Student: The target is the bacterial mRNA interferase YafQ: MNDDLKPVLVALATDQPLDVRYRDHDLSGDWAGYRECHIKPDLLLIYRKSDADTLRLARLGSHSELFG

The starting nanobody, numbered sequentially, is: QWQLVESGGGLVQAGGSLRLSCTASGFTLSDRLTGWYRQTAGNEREWVAFILDADTINYADSVKGRFTISRDNAKNTVYLQMNSLKPEDTAVYYCATFDINGVVEGDLTYYWGQGTPVTVSS

Predicted structure:
């Protein structure tokens, strides 16, 4: 487990708010319905928690890998 | 086959105590994020507490100081000790577990127990 990712996954799995430093926010366009947070400056997580049973981790990577 | 079974619910007077148990079979809880959630009629499930290890434990503000979560790895069981119960604690309590190890892209699914009802009368 990446130590930087663990706190974010725990918060998401337990319905806790993410610390503001993660800059969690909604996405739009092709990613409408998903959220993005900054695990660290060069590591982004795109995720969706649309129902009580599933946390979808759609993408994990750098900004250029996800949007370039 | 995997099973996750809650027990220990029931009817109790306000101010009383109950101890809920969540026992797993077919898989091990020691490396998983395990939590207690509760649900009242017409509402979404509400997180109550979680445990990952002895140093990674947290509680919802509404239960802090009254509820204690713990795990007995030898019995593969997670407990919720509920003290100073209030009528607003009335709910069906669910145990759920979530594997956060080795996580990459993909769907992560909660594994839920069947629920154990708790009624706190005034």
């Amino acid at each position: 487990m990446n130590d930087d990712l663990k706190p974010v996954l725990v918060a998401l799995a337990t319905d806790q708010p993410l610390d503001v430093r993660y800059r969690d926010h909604d996405l739009s366009g092709d990613w409408a319905g998903y959220r993005e947070c900054h695990i660290k400056p060069d590591l982004l997580l795109i995720y969706r928690k649309s129902d009580a049973d599933t946390l979808r981790l759609a993408r994990l990577g750098s900004h250029s890998e996800l949007f370039g | 086959q995997w099973q996750l079974v809650e027990s220990g619910g029931g009817l109790v007077q306000a101010g009383g105590s109950l101890r809920l148990s969540c026992t797993a079979s077919g898989f091990t809880l020691s490396d998983r994020l395990t939590g207690w959630y509760r649900q009242t009629a017409g509402n979404e499930r509400e997180w109550v507490a979680f445990i990952l290890d002895a140093d990674t434990i947290n509680y919802a503000d509404s239960v802090k100081g009254r509820f204690t979560i713990s795990r007995d790895n030898a019995k593969n069981t997670v407990y919720l000790q509920m003290n100073s119960l209030k009528p607003e604690d009335t709910a069906v309590y669910y145990c759920a577990t979530f594997d956060i190890n080795g996580v990459v892209e993909g769907d992560l699914t909660y594994y839920w127990g069947q629920g154990t009802p708790v009624t706190v009368s005034s």

Tutor: Every gain, loss or tie here is a computed estimate rather than a measurement, as is every structure.

Student: How does the nanobody fare with E105L and Y110R in CDR3?

Tutor: E105 touches target A58 and R59 and hydrogen-bonds to the L60 backbone, while Y110 meets target A13, A52 and D53. The mutant ranks better and becomes the incumbent, the design that later mutations build on. L105 lies against target residues 57 to 59. R110 keeps a backbone hydrogen bond to target D53 and adds salt bridges to it and D15. That charge pairing plausibly helps, though either mutation could be responsible.

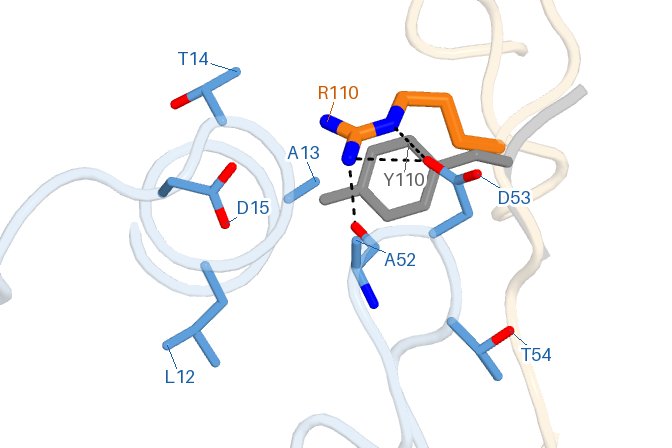
Y110R near target A13, D15, A52 and D53, with the old side chain gray, the new one orange and target residues blue. In every panel, a dashed line is a polar contact in that particular model; some don't hold up in repeat predictions, and the text doesn't count them.

Student: What about R110F?

Tutor: Replacing the arginine that bridges those two aspartates ranks worse. Phenylalanine keeps the backbone bond and touches target A13 and D53, but it cannot form salt bridges, which probably explains the drop.

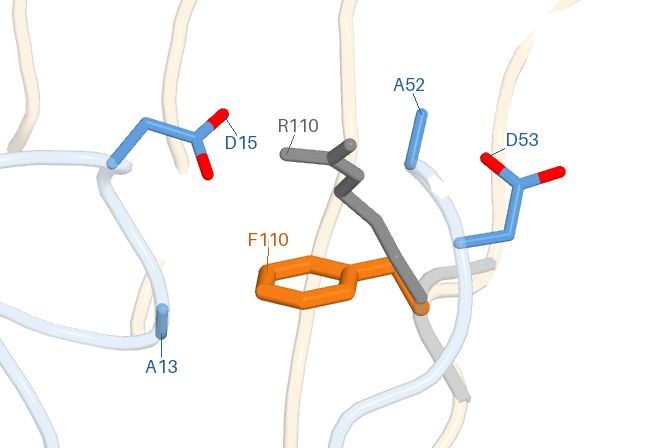
R110F beside target A13, D15, A52 and D53.

Student: And R110D, at the same aspartates?

Tutor: That ranks far worse, with no reliable binding pose predicted. A negative charge there is likely repelled by both.

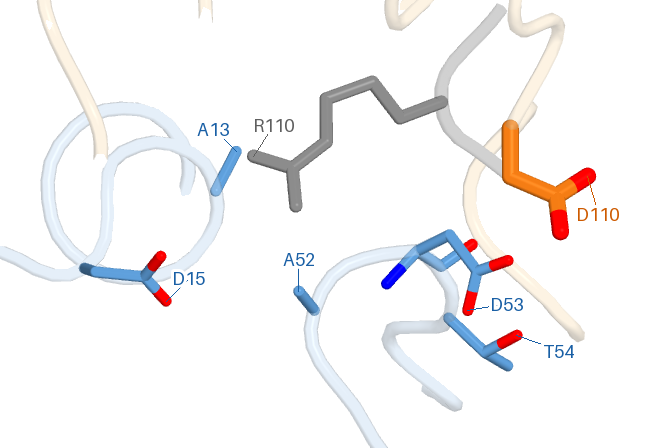
R110D with target D15 and D53.

Student: What does T56D do in CDR2?

Tutor: T56 only grazes target K6 and V10. The ranking hardly moves, so threonine stays. Aspartate merely brushes K6, apparently too lightly for its charge to matter.

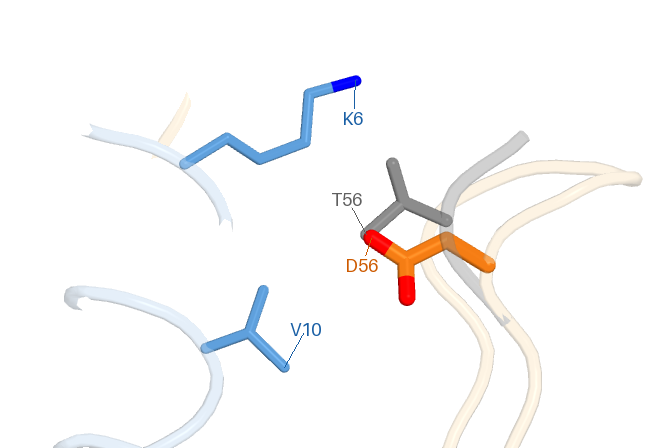
T56D near target K6 and V10.

Student: How about L108Y in CDR3?

Tutor: L108 pairs its backbone with target L55 and rests against L55 and L57. The mutant ranks about level and is not kept. Tyrosine preserves the backbone bond and the L57 contact, which may be enough.

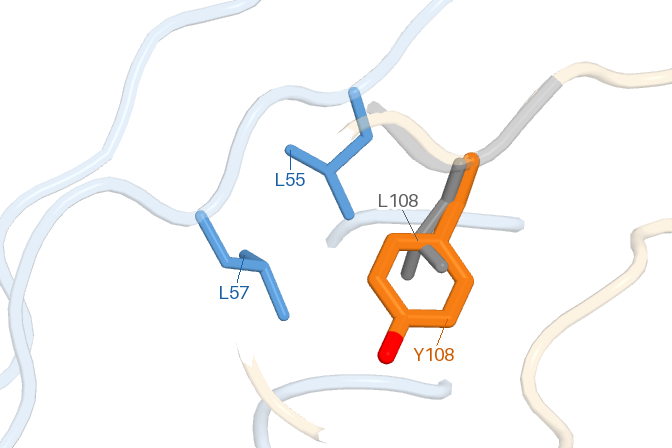
L108Y beside target L55 and L57.

Student: Suppose L33F in CDR1 comes with G106L in CDR3?

Tutor: L33 touches V10 on the target's helix, and G106 pairs backbones with L57 on a target strand. Together the mutations rank far worse, and no dependable pose emerges. Added bulk at either position could crowd the interface.

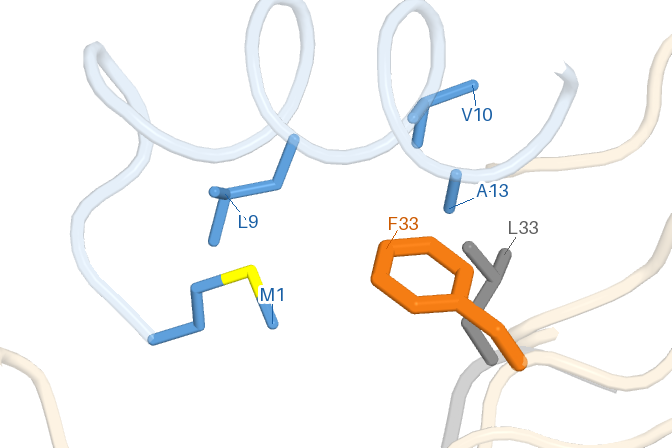
L33F near target L9, V10 and A13.

Student: What happens with D53I in the binder's CDR2?

Tutor: The binder's own D53 forms a salt bridge with target K6. This mutant ranks worse. Isoleucine finds no consistent contact, suggesting that the charge pair is useful.

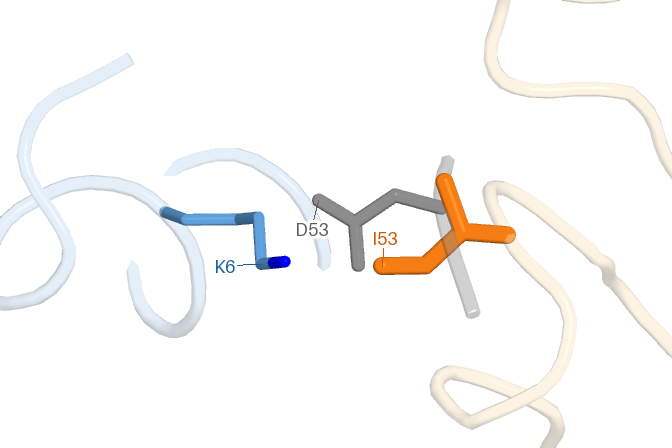
Binder D53I beside target K6.

Student: And G106A with D107R?

Tutor: G106 bonds to the backbone of target L57, while D107 touches target T54 and forms a salt bridge with R56. The pair ranks far worse, without a trustworthy pose. Arginine may repel R56, and even a methyl group at 106 may disturb strand pairing, but the two effects cannot be separated.

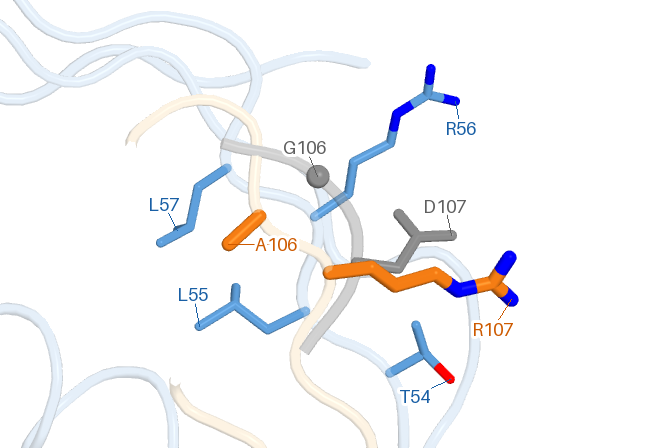
D107R and G106A along target T54, L55, R56 and L57.

Student: What does F50Y do in CDR2?

Tutor: In the incumbent, F50 leans on target T14. Tyrosine ranks better and is carried forward. It reaches both V10 and T14. Elsewhere, binder L33 gains contact with target T14, and binder T56 and R110 gain hydrogen bonds to target K6 and the A13 backbone, respectively. The nanobody may sit more snugly on the helix, though the added hydroxyl has no evident hydrogen-bond partner on the target.

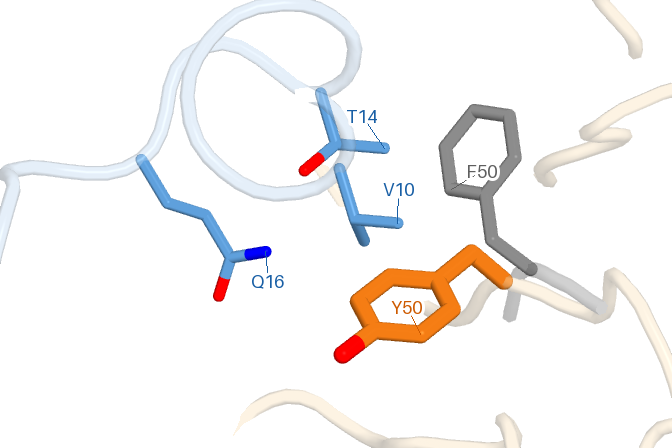
F50Y near target V10, T14 and Q16.

Student: What if Y50F and L105E restore two starting residues, alongside F98I in CDR3?

Tutor: Y50 touches target V10 and T14, F98 touches target A13, and L105 touches target L57 and R59. The combination ranks better, so all three enter the incumbent. F50 and I98 keep the same partners, E105 pairs its backbone with target L57, and binder I100 gains contact with target L9. Extended strand pairing might help, but no single mutation can take the credit.

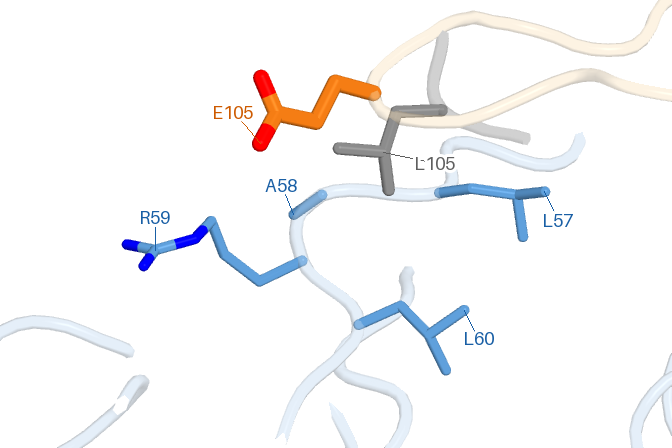
L105E along target L57, A58, R59 and L60.

Student: How do D53S, I98Y and R110W fare together?

Tutor: Binder D53 pairs with target K6, I98 rests on target A13, and R110 bridges target D15 and D53. The mutant ranks far worse and cannot be placed with confidence. Losing salt bridges at two sites is a likely cause, and the larger rings may also fit poorly.

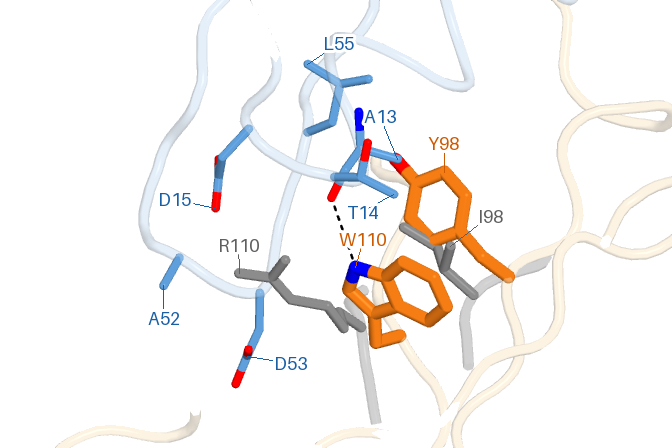
R110W and I98Y near target A13, D15, D53 and L55.

Student: What about L52E in CDR2?

Tutor: L52 lies against target K6. The result is roughly a tie, and leucine remains. Glutamate forms a salt bridge with K6, and some contacts appear elsewhere, but binder F50, I100 and N101 lose contacts with target V10, L9 and M1, respectively. The gains and losses may cancel.

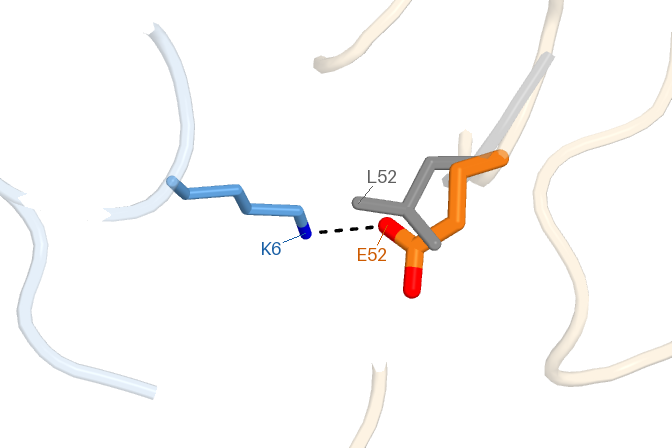
L52E beside target K6.

Student: And L52F with R110K?

Tutor: L52 meets target K6, while R110 holds both target aspartates and the backbones of A13 and A52. This mutant ranks about the same, leaving the incumbent in place. F52 still touches K6. K110 keeps the backbone bonds and the bridge to target D15, though not the one to D53. Lysine's charge seems to cover much of arginine's role.

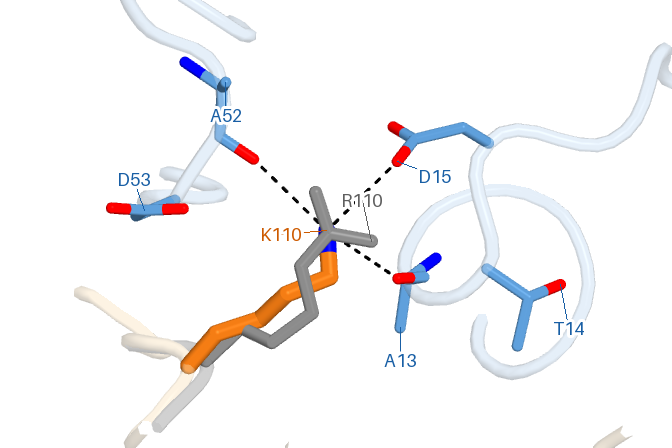
R110K with target A13, D15, A52 and D53.

Student: What comes of L108N with R110H?

Tutor: L108 covers target L55 and L57, and R110 engages the target's acidic pair. The ranking is far worse, with no convincing pose. Asparagine is a polar substitute at a hydrophobic contact, and histidine is mostly uncharged at neutral pH, so both could contribute.

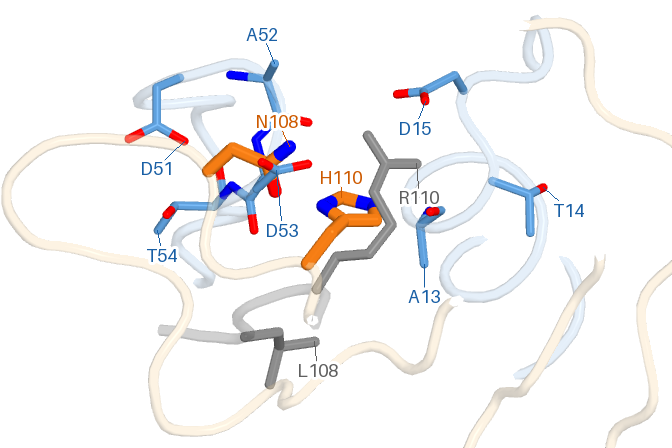
R110H and L108N, laid onto the earlier design's pose, near target A13, D15 and D53.

Student: How does F50Y fare now that I98 and E105 are present?

Tutor: Here F50 already touches target V10 and T14. Tyrosine ranks better and joins the incumbent. Its partners are unchanged, so the contacts do not explain the gain. Still, it wins alone in two backgrounds, suggesting that the earlier triple mutant improved despite Y50F.

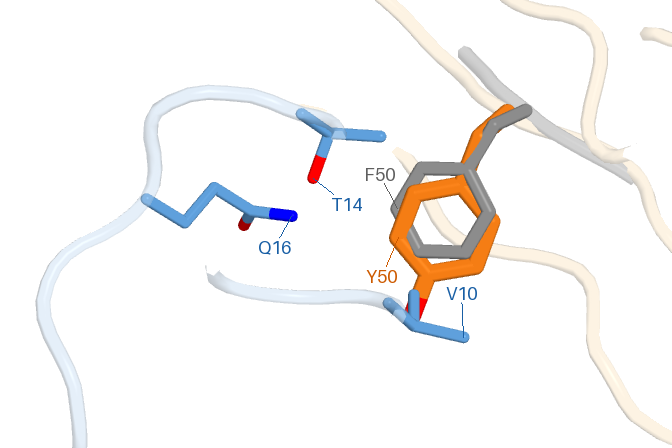
F50Y beside target V10, T14 and Q16.

Student: What about G106I with R110K?

Tutor: G106 pairs with the backbone of target L57, and R110 bridges target D15 and D53. This combination ranks far worse and yields no reliable pose. Since lysine is tolerated alongside L52F, suspicion falls on isoleucine, whose branched side chain may obstruct strand pairing.

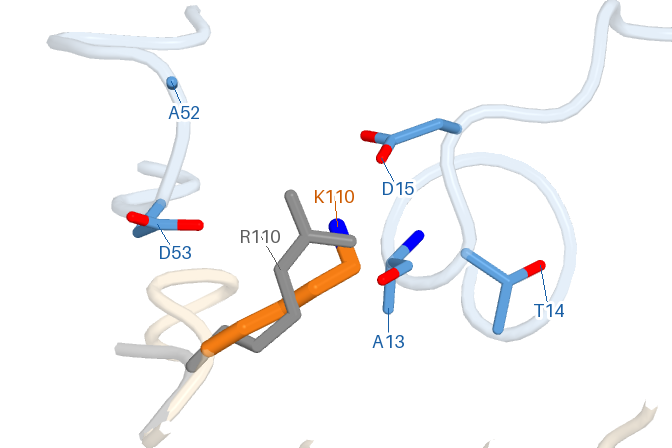
R110K, laid onto the earlier design's pose, near target D15 and D53.

Student: And R110M?

Tutor: Besides its salt bridges, R110 hydrogen-bonds to the backbones of target A13 and A52. Methionine ranks worse. It retains only the backbone bond and packing with target D53, and binder E105 shifts out of its pairing with target L57. A long, flexible side chain apparently cannot make up for the missing charge and hydrogen bonds.

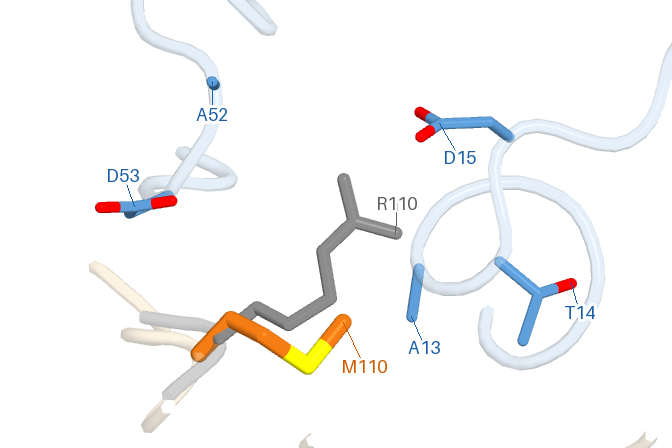
R110M near target A13, D15, A52 and D53.

Student: Which design is best overall?

Tutor: The incumbent carrying F50Y, F98I and Y110R, which ranks far better than the start and has a confidently predicted interface: QWQLVESGGGLVQAGGSLRLSCTASGFTLSDRLTGWYRQTAGNEREWVAYILDADTINYADSVKGRFTISRDNAKNTVYLQMNSLKPEDTAVYYCATIDINGVVEGDLTRYWGQGTPVTVSS

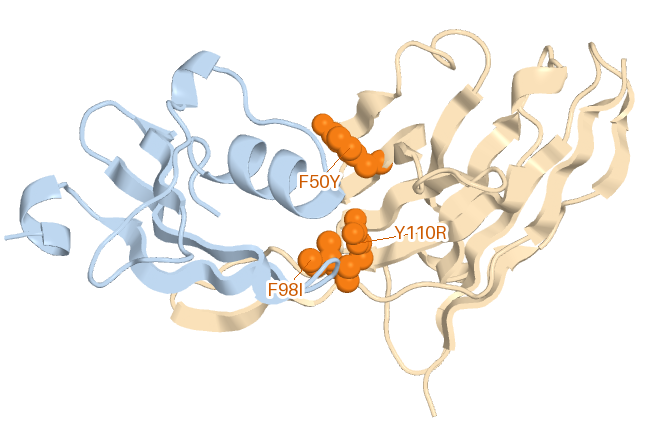
The final complex, with the target pale blue, the binder pale orange and side chains that differ from the start as orange spheres.

Student: So what does YafQ want from a binder?

Tutor: The predictions favor matched charges, most clearly a positive side chain at binder 110 facing target D15 and D53. Arginine suits it and lysine appears tolerable, whereas hydrophobic replacements rank worse and aspartate far worse. They also favor aspartate at binder 53 for target K6, and probably at 107 for target R56.

Along target L55 to L57, they favor CDR3 backbone pairing, with leucine or tyrosine at binder 108 and glycine at 106. Every mutant that replaces this glycine ranks far worse, though each also carries another mutation. Against the target's helix, the best design places Y50 with the aliphatic L33, I98 and I100, and only the tyrosine is supported by a mutation made alone. Binder 52 and 56 look more forgiving.

For predicted binding, avoid removing or reversing the paired charges, and be wary of any side chain at 106 or a small polar one at 108.